# Side-chain variants of a minibinder against a putative bacterial oxidoreductase

The target was a putative oxidoreductase from bacteria, and its sequence may represent a single domain of the protein.

Target sequence: MKKGARMSETLNVVTLLGSLRKGSFNGMVARTLPKVAPAGMTVSPLPSIGDIPLYDADIQQEEGFPASVEALAEQIRNADGVVIVTPEYNYSVPGGLKNAIDWLSRLPEQPLAGKPVLIQTSSMGRLAARAASIICARFWCSLMRW

Starting minibinder, 78 residues in four helices: MKKFSKFIVITAYIFRFLMEYVLSQGGSISQEELDRLLDSELFKKELKKAQEAAKEHEKRAKEKGMSLEEYLIMLLNQ

Predicted starting complex, target first:
């Protein structure tokens, strides 16, 4: 049974990979996450953000949203949670990830709004290691506010 | 959200393990080596440790009268 749509009752978690570089450590982390999901959760990758055109309000206004953005949005809306796996430097994220988030924020039903989001970074050093889930939650609070 | 919060803890421990492992291997490993690692007894042991850490964090949250989600957010603000 039951707690609503998730009652059968597997949580569907999706991963958003912020790194486009093949063989990256963040890619390895993203590929590992399905194997560590607890019982009752699946973890599946979202499509690459590498195909999303740079955000442009004139394109949005004249042509609407790219199909790649709509596909991301649909999968995020259907997910119970999102893990963003990304490098982070000086409280910033890679340009491709920011670009994807910019497009998603313009949608009438913003798919990340109110969504539980874990941000897993590969920032190095003692602080980064201690704060892997802590950094994720801090950035997560920022995303929740749009 | 109890499962997602446990997953957060598990993910943090596994991330740390992977980072330490890759560094011990000179800073990179192949996809084939990653596949072998993920099937290894070493990884199974580390996953079990991560699962137990999630249970311990849940216990600590309960002792403080918090959900696990609230407890993890509290740790972030330290």
């Amino acid at each position: 049974m039951k707690k609503g749509a998730r009652m059968s009752e597997t949580l569907n978690v999706v991963t958003l990979l912020g790194s486009l570089r093949k063989g990256s450590f963040n890619g390895m982390v993203a590929r590992t996450l399905p194997k560590v999901a607890p019982a009752g959760m699946t973890v599946s990758p979202l499509p690459s953000i590498g195909d999303i055109p740079l955000y442009d309000a004139d394109i949005q206004q004249e042509e609407g949203f790219p199909a790649s953005v709509e596909a991301l949005a649909e999968q995020i809306r259907n997910a119970d949670g999102v893990v963003i796996v990304t490098p982070e430097y000086n409280y910033s994220v890679p340009g491709g990830l920011k670009n994807a988030i910019d497009w998603l924020s313009r949608l009438p039903e913003q798919p990340l709004a109110g969504k539980p989001v874990l941000i897993q970074t590969s920032s190095m050093g003692r602080l980064a290691a201690r704060a892997a889930s802590i950094i994720c939650a801090r950035f997560w609070c920022s995303l929740m506010r749009w | 959200m109890k499962k997602f919060s446990k997953f957060i803890v598990i993910t943090a421990y596994i991330f740390r393990f992977l980072m330490e492992y890759v560094l011990s291997q000179g800073g990179s490993i192949s996809q084939e080596e990653l596949d072998r690692l993920l099937d290894s007894e070493l990884f199974k042991k580390e996953l079990k440790k991560a699962q137990e850490a999630a249970k311990e964090h849940e216990k600590r949250a309960k002792e403080k009268g918090m959900s696990l989600e609230e407890y993890l957010i509290m740790l972030l603000n330290q």

The site comprised a helical face of the target from F25 to V36, neighbouring strands bearing L11, V13, M41, L118 and Q120, and the adjoining loops. All structures and outcomes reported here are predictions from a structural model, plausible but untested by experiment. Each mutant was made from the best design so far and compared with it.

## F43E

The F43E mutant, altered in the binder's third helix, ranked far worse than the starting design. The phenylalanine had rested against target T32 and V36, whereas the mutant could not be placed reliably on the target. Its contacts were therefore unknown, although a charged carboxylate would be a poor substitute for a ring beside these methyl groups.

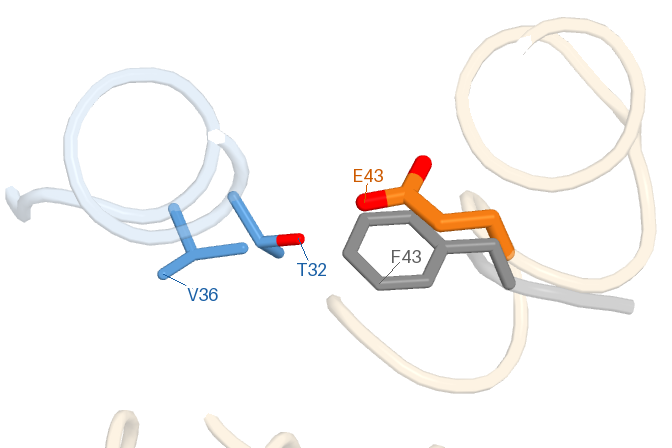
F43E beside target T32 and V36, with the old side chain in gray, the new one in orange and target residues in blue. Here and below, any dashes link polar atoms that lie close in one sampled model; a bond that most other predictions lack is treated as absent in the text.

## F7V

In the first helix, F7V also ranked far worse. Binder F7 had filled a hydrophobic pocket lined by target L33, V36, A37, P38, M41 and V43. No dependable binding arrangement emerged with valine, which is nonpolar but was probably too short to span the pocket.

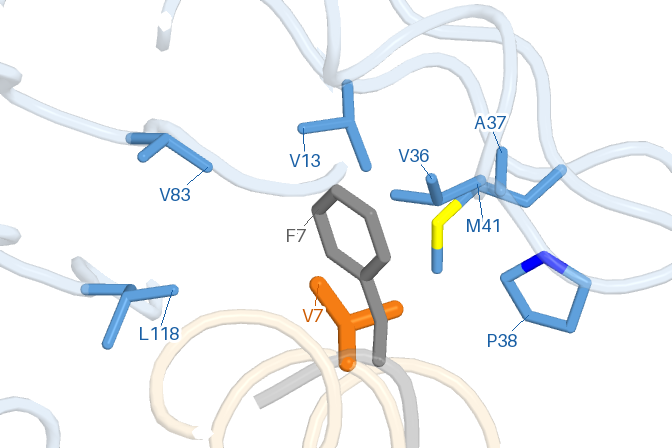
F7V laid onto the earlier design's pose, among target V13, V36, A37, P38, M41, V83 and L118.

## I29V

Shortening a binder loop residue with I29V gave a far worse ranking. The isoleucine, between the first two helices, had touched target M28, and the mutant's position on the target was uncertain. The extra carbon may have supported that contact or the shape of the loop, but the contacts did not explain so large an effect.

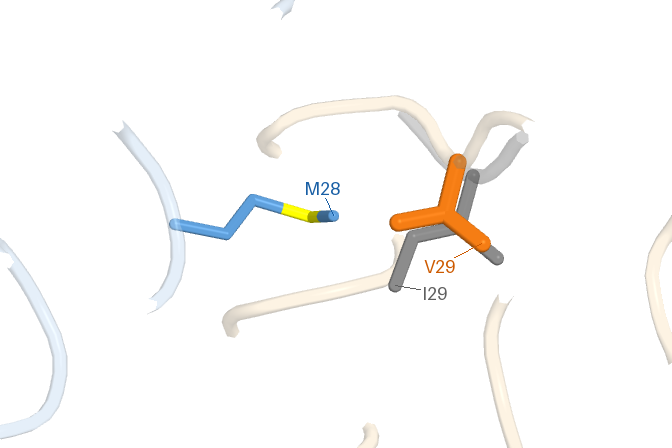
I29V next to target M28.

## K3L

K3L, near the beginning of the first helix, ranked far better and was carried forward. The lysine had formed a hydrogen bond to the backbone of target E9 and lain against L11 and G40. Leucine gave up the hydrogen bond, kept the other contacts and added target P38 and M41, while binder F4 lost its contact with M41. This largely nonpolar patch seemed to favor a branched hydrocarbon over a charged group that is costly to remove from water.

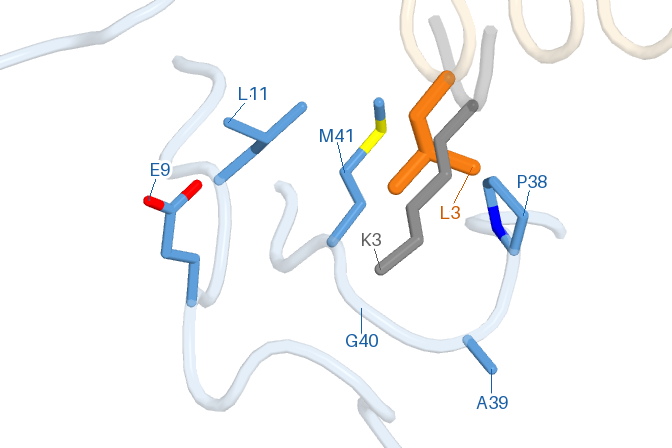
K3L with target E9, L11 and P38 to M41.

## I8R

The first-helix edit I8R ranked worse than the K3L design and was dropped. Arginine still touched target L118, as isoleucine had, but the binder shifted. Binder L3 exchanged target P38 and G40 for P116, and binder T11 lost target L118, although binder F4 and F15 gained target V83 and L33, respectively. Accommodating a long, charged side chain beside a hydrophobic strand residue may have displaced the helix.

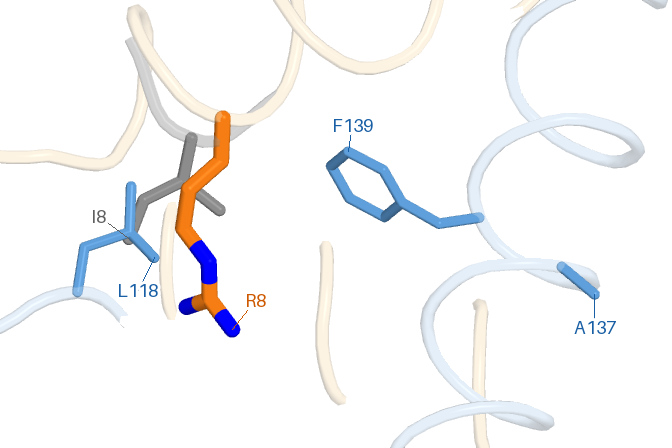
I8R near target L118, A137 and F139.

## F15T

With F15T, midway along the first helix, the design ranked better, and the edit was retained. Phenylalanine had contacted target F25, V29, Q120, T121 and S122, whereas threonine touched F25 and I135. A smaller footprint was thus no disadvantage. One interpretation is that the ring crowded a partly polar surface better suited to a compact side chain with both a methyl and a hydroxyl group.

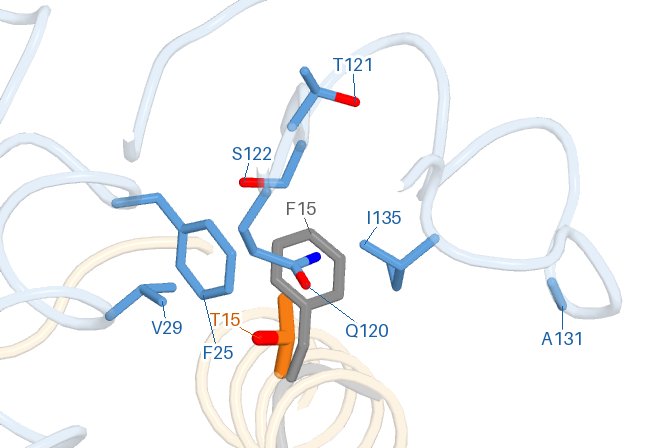
F15T among target F25, V29, Q120, T121, S122 and I135.

## M1S

M1S left the ranking about the same, so K3L+F15T remained the best design so far. The binder's N-terminal methionine had lain against target P116, while serine only grazed target L11. The methionine contact apparently contributed little, as might be expected at a flexible chain end.

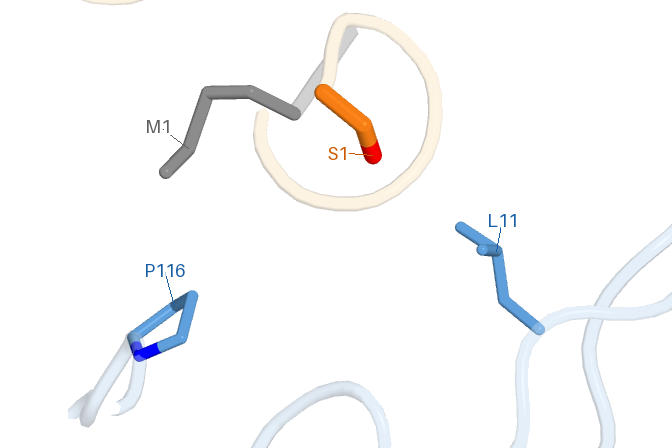
M1S with target L11 and P116.

## L18F

Enlarging a first-helix residue through L18F made the design rank far worse. Leucine had sat among target F25, V29 and T32; phenylalanine kept F25 and V29 but reached M28 in place of T32. Binder T15 lost target F25, and binder F43 exchanged target T32 for K35. A new hydrogen bond from binder Q31 to target R31 did not compensate. The rigid ring was probably too bulky to fit without disturbing the surrounding packing.

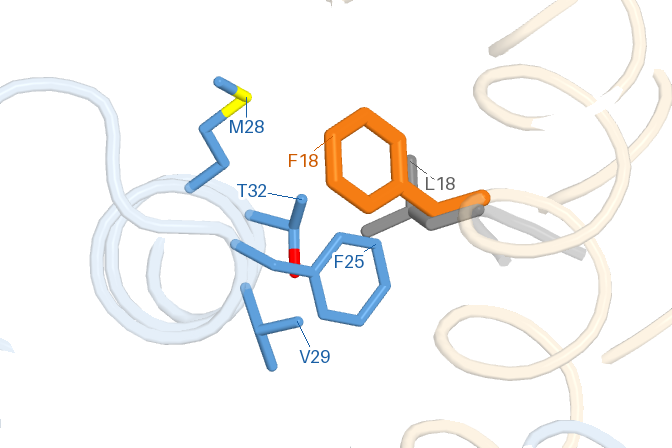
L18F against target F25, M28, V29 and T32.

## F43Y

The F43Y mutant ranked far worse. Only a hydroxyl was added to the ring that had covered target T32 and V36, yet the model no longer settled on a reliable complex. Together with F43E, this suggested that the position tolerated polar groups poorly, even when the aromatic ring was preserved.

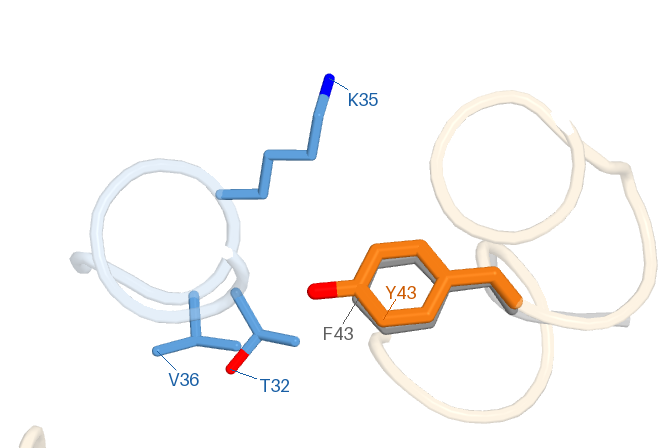
F43Y beside target T32, K35 and V36.

## F7V

Tried on the best design so far, F7V again ranked far worse, this time with an interpretable structure. Valine kept target P38 and M41 but lost L33, V36, A37 and V43. The binder shifted, drawing its L3 away from target P38 and G40 and onto P116. New contacts from binder I14 and L18 to target T32 and M28, respectively, did not offset the losses, supporting the inference that the pocket needed a large side chain.

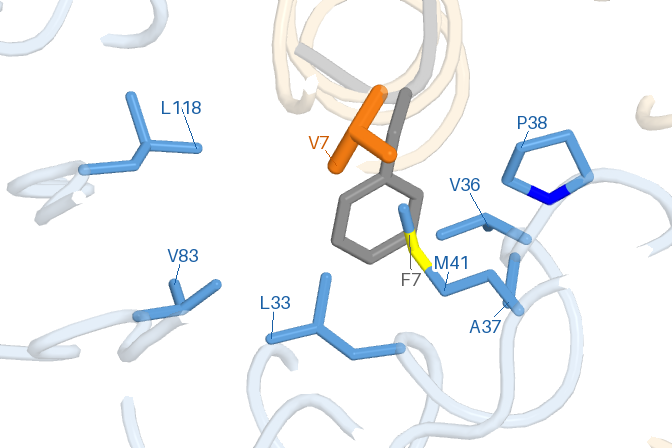
F7V with target L33, V36, A37, P38, M41, V83 and L118.

## L76Q

L76Q, in the fourth helix, ranked better and was added to the retained edits. Leucine had made a nonpolar contact with target A137, whereas glutamine formed a hydrogen bond to the backbone of target I134. Its amide may have satisfied an available backbone group in this loop, which a hydrocarbon side chain cannot do.

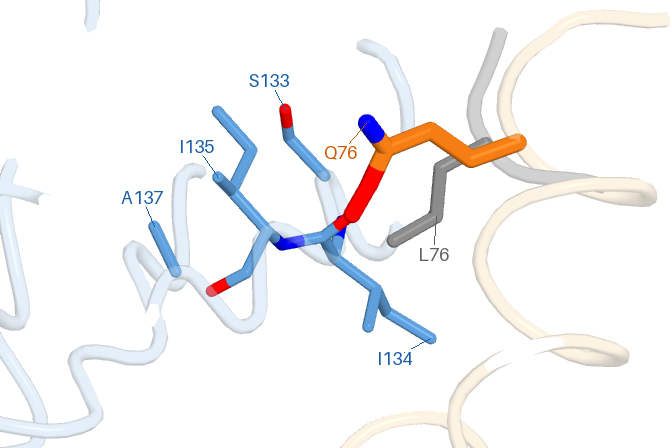
L76Q alongside target S133, I134, I135 and A137.

## M1S

Against K3L+F15T+L76Q, the M1S mutant ranked about level and was not kept. Serine again gave up target P116 and merely brushed L11. Binder M19 and L23 both gained contact with target L127, without evident net benefit.

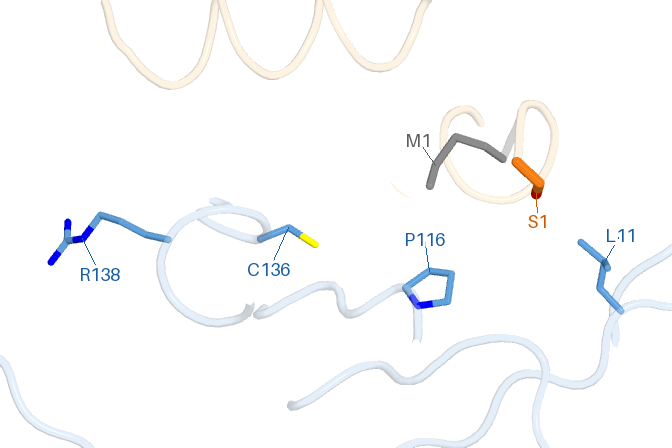
M1S near target L11, P116, C136 and R138.

## D39E

The second-helix edit D39E made no appreciable difference to the ranking, and aspartate stayed. Both acids formed a salt bridge with target K35. The flexible lysine could presumably meet the carboxylate at either side-chain length.

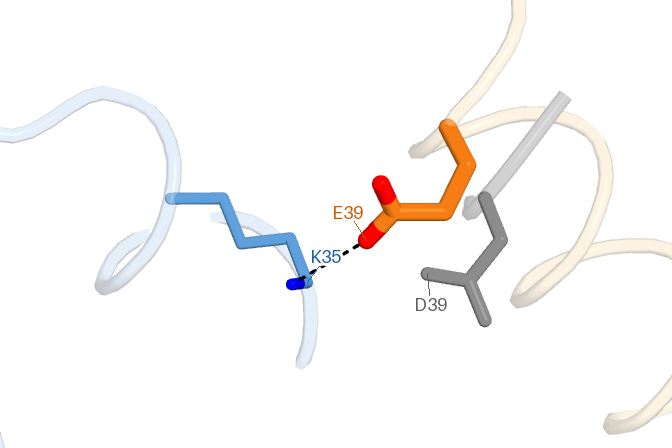
D39E opposite target K35.

## M1V

Placing valine at the N-terminus, M1V, lowered the ranking. The contact with target P116 disappeared and valine found no stable partner, although binder R16 gained target A131. Because serine had lost P116 without penalty, that loss alone could not account for the result, and the contacts offered no clear explanation.

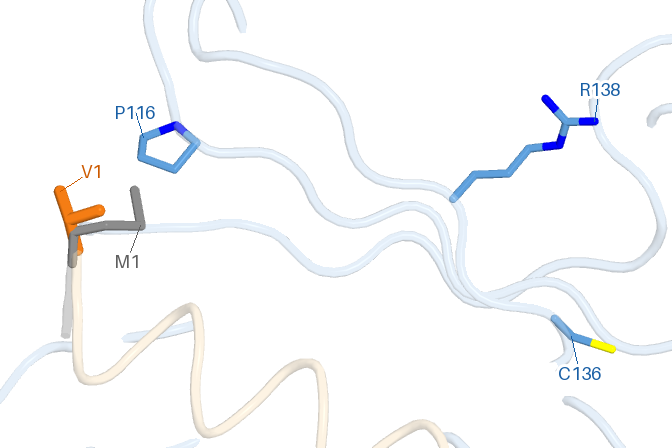
M1V with target P116, C136 and R138.

## F4L

F4L, in the first helix, ranked worse than the best design so far. The ring had reached target V13, G81, P116 and L118; leucine retained only P116 of these and picked up M41. Binder M1 also lost target P116, and binder T11 lost target L118. A broad aromatic face appeared to cover the target's strands more effectively than the smaller aliphatic group.

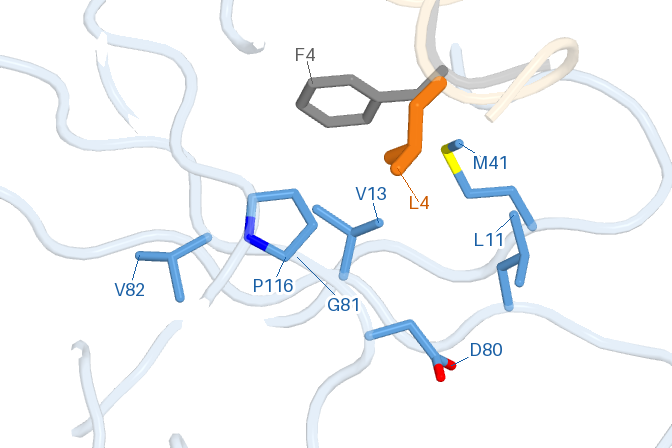
F4L among target L11, V13, M41, G81 and P116.

## T15D

The design ranked far worse with T15D. Threonine, which by this stage touched target F25 and Q120, gave way to an aspartate that contacted V29 and formed hydrogen bonds with Q120 and S122. Packing changed nearby: binder L18 and F43 lost target T32 and binder T11 lost target L118, despite some new contacts along the target helix. The cost of partly burying a charge probably exceeded the return from the hydrogen bonds. Of the residues tried here, the small, neutral one fared best.

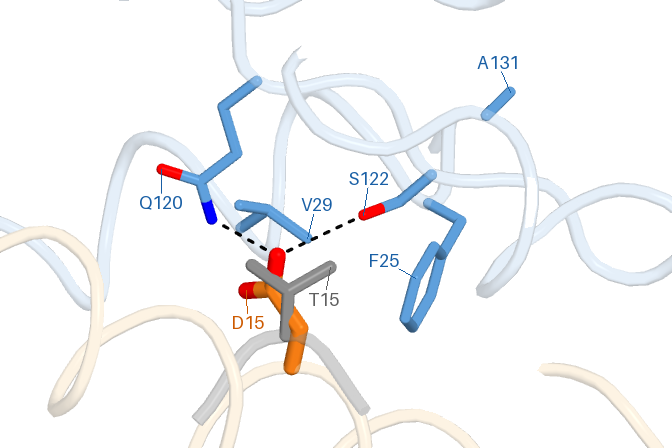
T15D with target F25, V29, Q120, S122 and A131.

## E69F

The ranking was essentially unchanged by E69F in the fourth helix, and the edit was not adopted. Neither glutamate nor phenylalanine engaged the target consistently, although binder M19 gained target L127. Added hydrophobic surface seemed to offer nothing where it had no partner.

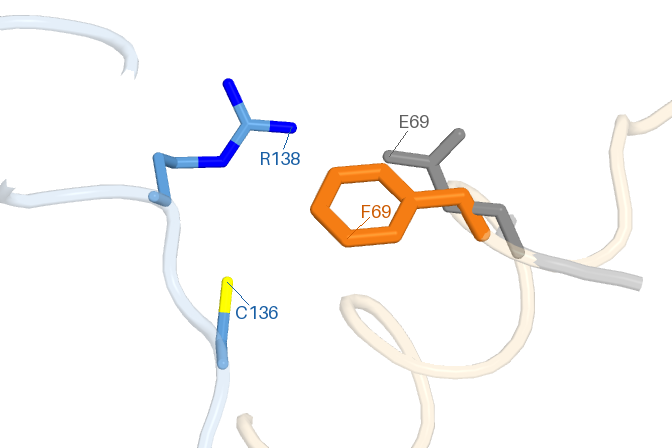
E69F with target C136 and R138.

## L3F

The L3F mutant ranked worse. Leucine had fitted against target L11, P38, G40 and M41, whereas phenylalanine kept L11 and turned to V13, G81 and P116. The binder moved, its T11 and T15 losing target L118 and Q120, respectively, while its R16 gained a backbone hydrogen bond with target S133. Taken with K3L, this implied a preference for a nonpolar side chain of moderate size.

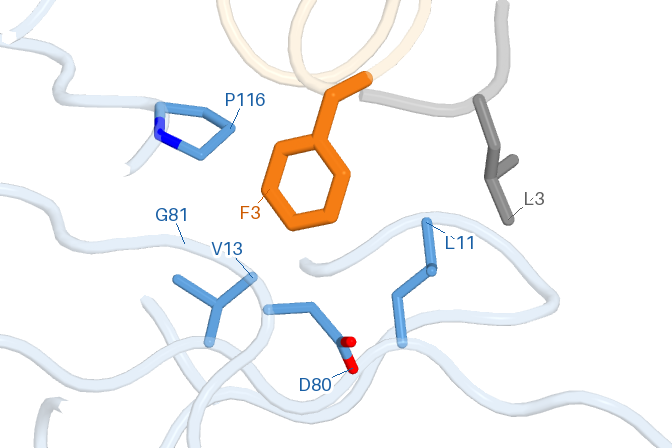
L3F, with the old binder laid onto the new pose, beside target L11, V13, D80, G81 and P116.

## G27M

G27M, in the loop after the first helix, ranked about the same and was not carried forward. Glycine and methionine each made only glancing contact with target M124, so the added side chain apparently found little to bury itself against.

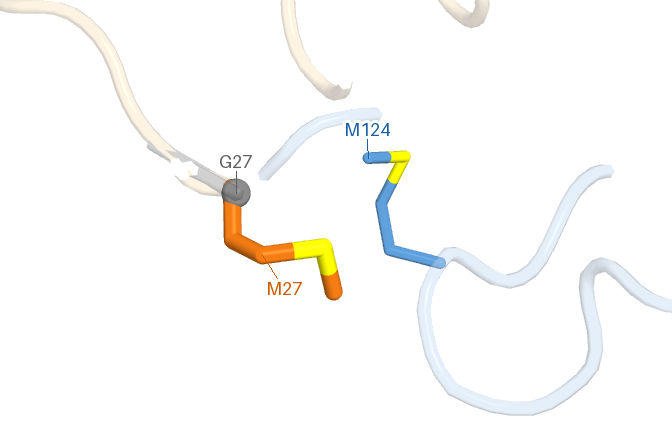
G27M near target M124.

## The final design and the target's preferences

The best design overall was K3L+F15T+L76Q. It ranked far better than the starting design, and its interface was predicted with confidence.

Final sequence: MKLFSKFIVITAYITRFLMEYVLSQGGSISQEELDRLLDSELFKKELKKAQEAAKEHEKRAKEKGMSLEEYLIMLQNQ

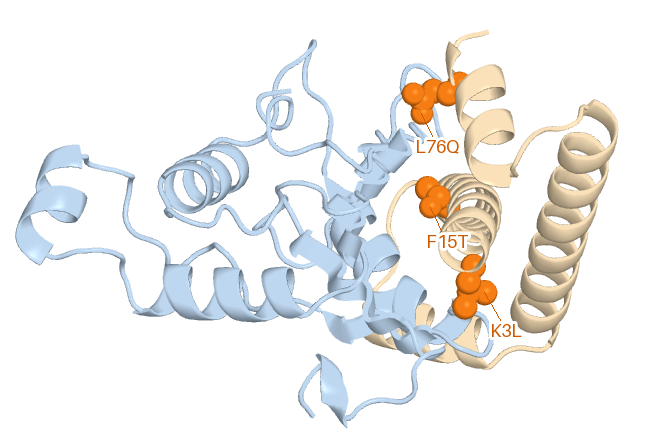
The whole final complex, with the target in pale blue, the binder in pale orange and the side chains of K3L+F15T+L76Q as orange spheres.

The predictions favored an interface carried by the binder's first helix, with nonpolar side chains matched in size to each patch. Phenylalanine was preferred at binder position 4, over the target's strands, and at position 7, in the pocket around target V36 and M41. Leucine was preferred at binder positions 3 and 18, isoleucine at 8, and a small, uncharged threonine at 15. Beyond that helix, the predictions favored keeping binder I29 against target M28 and binder F43 against target T32 and V36. Polar groups suited the margins, where binder Q76 met the backbone of target I134 and either acid at binder position 39 paired with target K35.

The predictions disfavored the charges tried at binder positions 3, 8, 15 and 43, phenylalanine at 3, 15 and 18, smaller side chains at 4, 7 and 29, tyrosine at 43 and valine at 1. Extra bulk at binder positions 27 and 69, which scarcely reached the target, brought no predicted advantage.